Student: The target is 6-hydroxy-3-succinoylpyridine 3-monooxygenase HspA.

Target sequence: MRGAVYVDGFNLYHAIDDLRQQHLKWLDLWRLGELVARGHASSIEEVVFCSAYFPGNHGKKVRHTAYKDALENAGVRCLMGHTTKEPMECKTEINGCGNRWDQPREKETDINLALSLYNGAIDDIYDVAFLITADTDQAATLKMVRRRFADKQLIAVYPPGRQVSKHLRDLTDKQIRLKEQHIDECLFPPMVMAKGKRTIIRPHEYAPPEDWVHPDKRPK

Starting minibinder: RSERQREALLALFESLIEFAEANGIPSSDLREIHDAIAETENPRISIDDVLRFLRSYARKDLRR

The predicted pose of the binder on its target:
Amino acid sequence: MRGAVYVDGFNLYHAIDDLRQQHLKWLDLWRLGELVARGHASSIEEVVFCSAYFPGNHGKKVRHTAYKDALENAGVRCLMGHTTKEPMECKTEINGCGNRWDQPREKETDINLALSLYNGAIDDIYDVAFLITADTDQAATLKMVRRRFADKQLIAVYPPGRQVSKHLRDLTDKQIRLKEQHIDECLFPPMVMAKGKRTIIRPHEYAPPEDWVHPDKRPK
Amino acid sequence: RSERQREALLALFESLIEFAEANGIPSSDLREIHDAIAETENPRISIDDVLRFLRSYARKDLRR
């Protein structure tokens, strides 16, 4: 079976942030996709990360840009939602200014996630889709895929520390619950390399504790 | 060319590690990156990427 992974970036970010260990944010979503697909799919055809930029904080913007670039080096397709910048910034531009008045970034991310999941079915990219979120906002999307593509399997993947949603469970064929150790096992190395691409260096804010050892360097 | 860049990056990180350890500054992240560069034949690292990392490293969590 061919697998595809669709990631609710905001939902996953907040779940990982709640673990209070900054290094867990240097997460290789392709490797996580392979972990969740184990026993459910023989290949991963795509991993789509749907999120949005956080305006204002320069240091945070630098870190999030590095993470997006690292994901792209790993083969993850990043769909970054945004408000239309023209109407949102129709006055003076100020670094770090919190002058925004809407929350459409969340809705834009949900739209990108829904379209990716549904178009993946239309384009016959997957036999099984893994939706990484605990948020029920994709319920309508899941209903539509089930109705129109009864031969495709849907698996809900719950971020660590999040409760299983009855609504998502009722709309999916299987459920996977992630734990902190699954995140820890899927972290990027300090340099993220890809053939023909610029190497991305892990921001120091994501450096692990001194006693932490990267999964690739651990004893088997 | 790329071998000289790699050697220059290793020398830079070795000097930074030595400085950090002499001053009691945590060096484990510097060592991990140094070792990754040493294990890589052609790391394709730009000067801008190094500077961004060093600014992050030098910042003492001012904005905690």

All structures and binding outcomes here are a model's predictions, not measurements.

What does E32→Y do to the binder?

Tutor: It ranks worse. E32 lies against target P190 and forms a salt bridge with R202. Tyrosine, in a different pose, touches target P189, P190, H214 and K217 and hydrogen-bonds to D216, which apparently does not make up for losing R202.

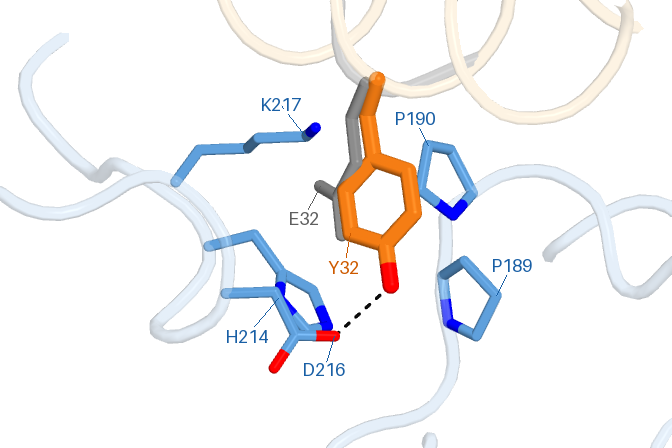
E32→Y near target P190, D216 and K217, with the old binder overlaid on the new pose, the old side chain gray, the new orange and target residues blue. Only one of the repeated predictions is pictured each time, with dashes for its possible hydrogen bonds; the text goes by what most predictions agree on, which may be fewer bonds.

Student: What about I37→V with E39→D?

Tutor: Binding is far less likely, by the model, which finds no reliable placement. I37 normally touches target M191, and E39 pairs with target K217. Both side chains shorten, so either may fall short of its partner.

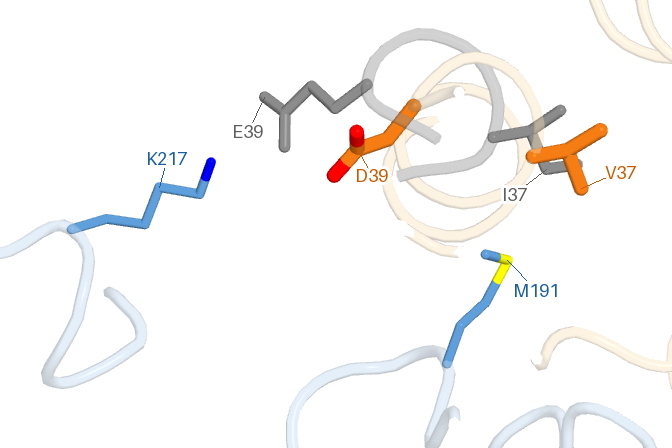
I37→V and E39→D overlaid on the earlier pose, near target M191 and K217.

Student: And S28→T with D29→L?

Tutor: That ranks far worse, with an uncertain pose. S28 originally touches target E210, while D29 pairs with target R202 and hydrogen-bonds to H204. Leucine can make neither polar bond, though threonine may also contribute to the drop.

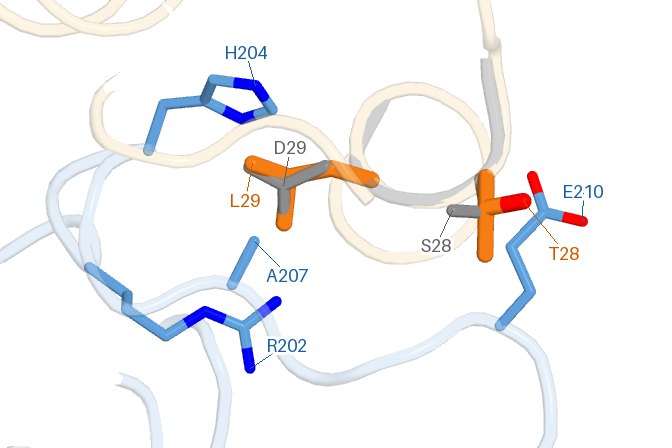
D29→L and S28→T on the earlier pose, beside target R202, H204 and E210.

Student: How does E32→R fare?

Tutor: It is expected to be a much weaker binder. There is no dependable pose, but a positive charge replacing the partner of target R202 plausibly turns attraction into repulsion.

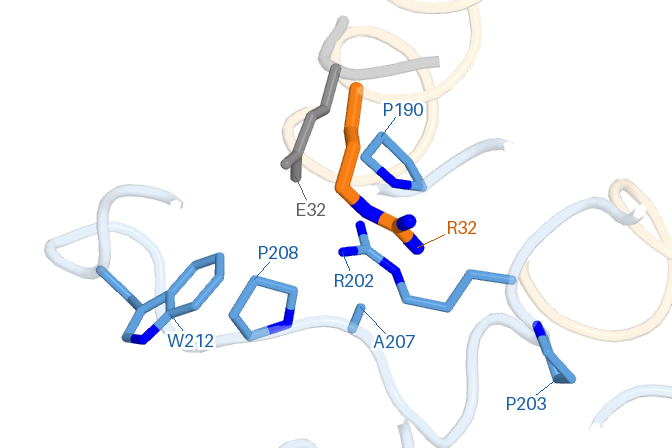
E32→R on the earlier pose, near target P190, R202 and W212.

Student: What happens with A36→V and T40→W?

Tutor: The pair ranks far worse and cannot be placed with certainty. A36 and T40 rest against target M191 and M193, respectively. Extra bulk may crowd those methionines, but the two effects cannot be separated.

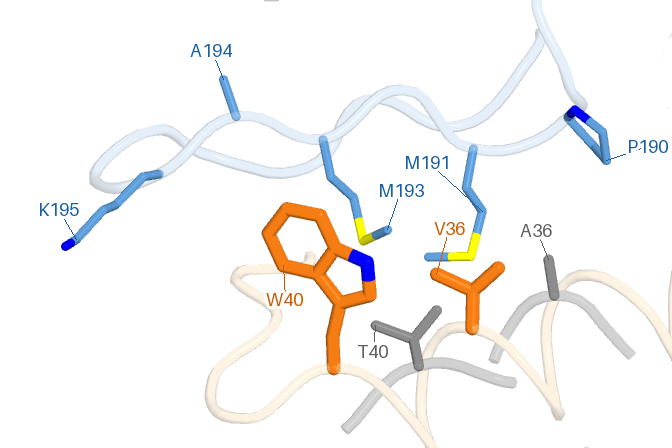
A36→V and T40→W near target P190, M191 and M193.

Student: And D29→P?

Tutor: It is less likely to bind, by the model. Proline still touches target H204 but loses both the hydrogen bond there and the salt bridge to R202. Binder S28 also leaves target E210. Position 29 seems to need a polar group.

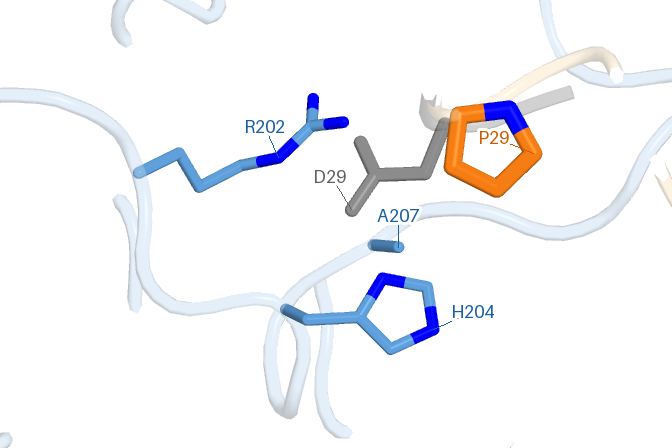
D29→P beside target R202, H204 and A207.

Student: What does Y57→F do?

Tutor: It ranks better and becomes the parent sequence for the next round. Either ring, on the binder's third helix, lies against target H204, so the contacts do not explain why removing the hydroxyl helps.

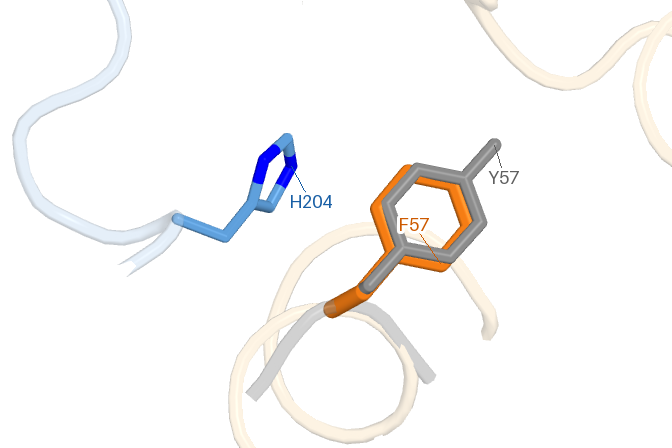
Y57→F beside target H204.

Student: From there, what about R52→V with S56→M?

Tutor: A far weaker binder is expected, with no trustworthy pose. In the parent sequence, R52 touches target V62, and S56 hydrogen-bonds to the backbone of target H204. Losing these contacts may outweigh any relief of repulsion between R52 and target R198.

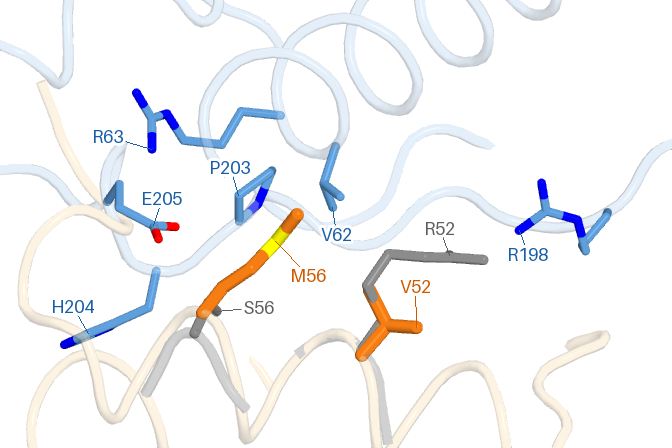
S56→M and R52→V on the earlier pose, near target V62, R198 and H204.

Student: How about E14→D, D29→N, D35→E and I45→V together?

Tutor: This variant is more likely to bind, by the model, and all four carry forward. N29 trades the salt bridge for hydrogen bonds to target R202, including its backbone. The longer E35 reaches target K217 for a new salt bridge. V45 keeps target T199 but loses M191 and I201, while position 14 makes no lasting contact either way. The new polar bonds may explain the gain, but no substitution is isolated.

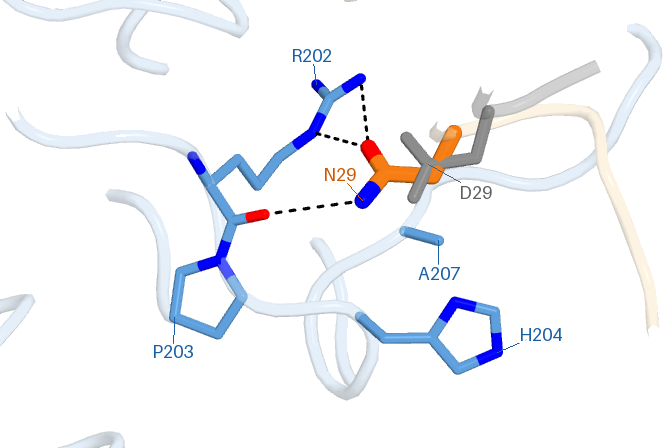
D29→N beside target R202, H204 and A207.

Student: Then R52→K with R59→L?

Tutor: They rank worse. K52 loses arginine's salt bridge to target D69 yet stays near the positive R198. L59 sits more closely against target H58 and G59, which may be too little compensation.

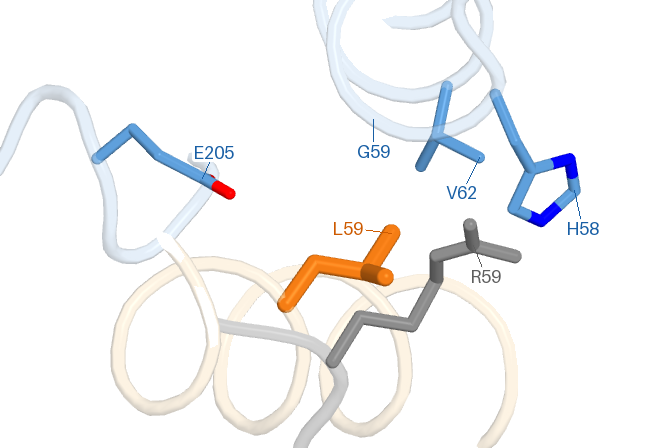
R59→L near target H58, G59 and E205.

Student: What of S28→A, F57→Y, R59→E and D61→Y?

Tutor: Binding becomes far less likely, by the model. A28 touches target E210, and both tyrosines touch target H204. E59, where arginine made little contact, pairs with target R63 but approaches the negative E205. Binder N29, R44 and D49 also lose contacts with target R202 or T199. Repulsion or those losses could be responsible.

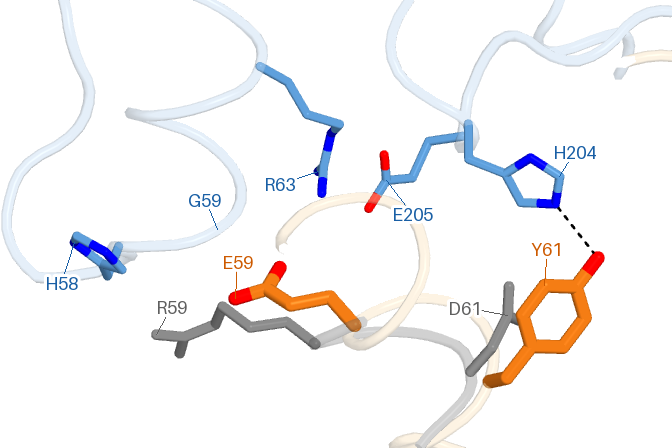
R59→E and D61→Y near target R63, H204 and E205.

Student: And S56→E alone?

Tutor: It is expected to be a weaker binder. Like serine, glutamate touches target P203 and hydrogen-bonds to the H204 backbone, so the contacts leave the drop unexplained. Its size or charge may suit the site poorly.

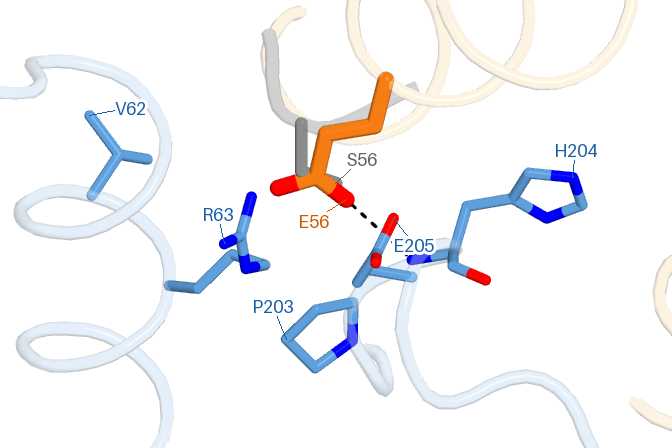
S56→E beside target P203, H204 and E205.

Student: What comes of E32→D, R44→K, S56→R and F57→I?

Tutor: The combination ranks worse. D32 retains the salt bridge to target R202, and K44 the backbone hydrogen bond to target T199. R56 gains a salt bridge to target E205 but gives up the bond to H204, which I57 no longer touches. Losing those H204 contacts is a plausible cost.

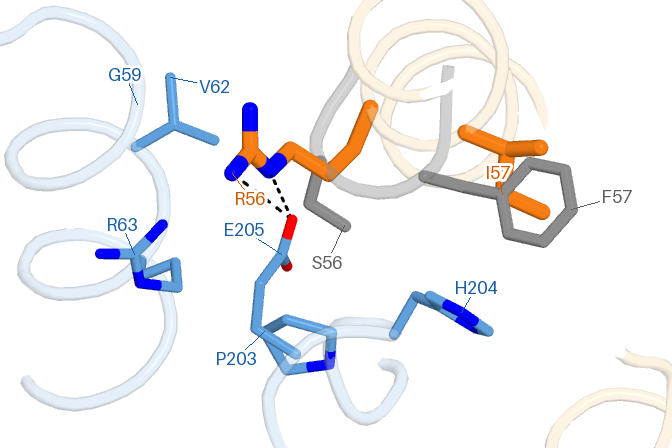
S56→R and F57→I near target R63, H204 and E205.

Student: And E32→Q with F57→Y?

Tutor: This is expected to be a stronger binder, and both substitutions enter the parent sequence. Glutamine replaces the salt bridge to target R202 with a hydrogen bond and adds another to the backbone of target W212. Its amide can donate as well as accept, unlike glutamate's carboxylate. Y57 still touches target H204. Since phenylalanine ranks better in the earlier direct comparison, Q32 is the likelier contributor, though it is not tested alone.

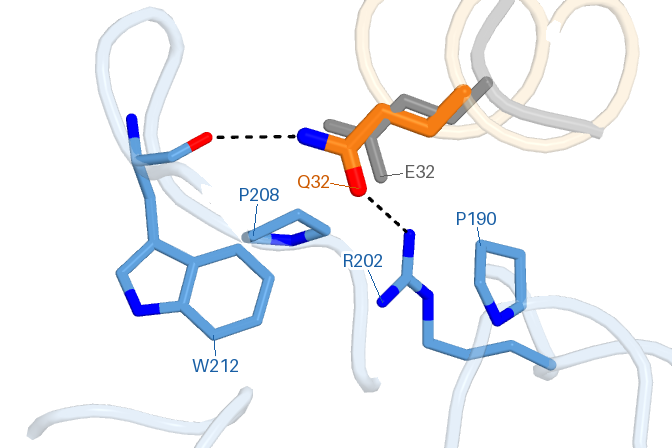
E32→Q beside target R202, P208 and W212.

Student: What about S28→A with R44→D?

Tutor: It ranks better, and both are kept. A28 loses serine's hydrogen bond to target P208 but stays against E210, while binder N29 now touches P208. Position 44 bonds to target T199 through its own backbone, as before. These contacts do not clearly explain the gain.

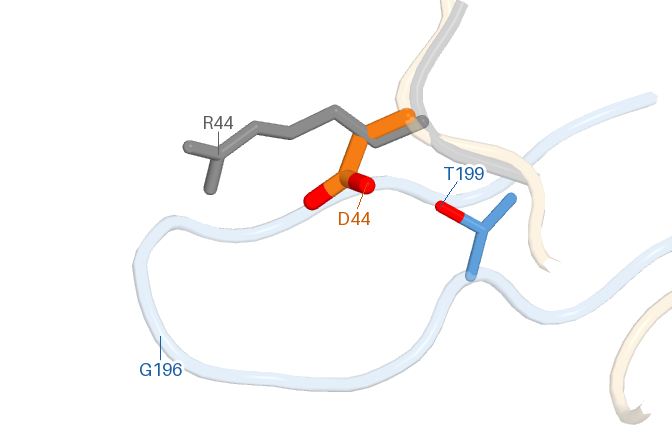
R44→D near target G196 and T199.

Student: Which design is best overall?

Tutor: This last one, which ranks far better than the start and has a confidently predicted interface: RSERQREALLALFDSLIEFAEANGIPSANLRQIHEAIAETENPDVSIDDVLRFLRSYARKDLRR

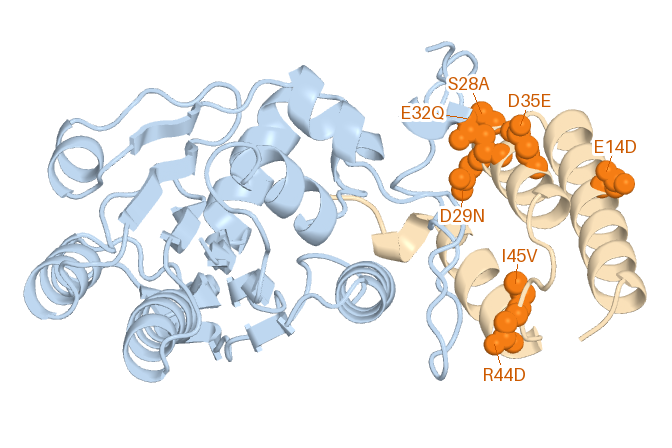
The final complex, with the target pale blue, the binder pale orange and side chains that differ from the start as orange spheres.

Student: So what does this target want from a binder?

Tutor: The predictions favor polar partners for target R202 on the binder's second helix, with amides at 29 and 32 in the best design, and glutamates at 35 and 39 to reach target K217. Binder I33, A36, I37 and T40 cover the target's nonpolar I201, M191 and M193, while binder positions 44, 45 and 49 hold target T199. On the third helix, the favored designs keep F53 against target I201 to P203, with a small serine at 56 and an aromatic ring at 57 beside target H204.

Single substitutions argue against proline at 29, tyrosine or arginine at 32, and glutamate at 56. Combined ones caution, less specifically, against enlarging 36 and 40, shortening 37 and 39, or replacing the arginines at 52 and 59.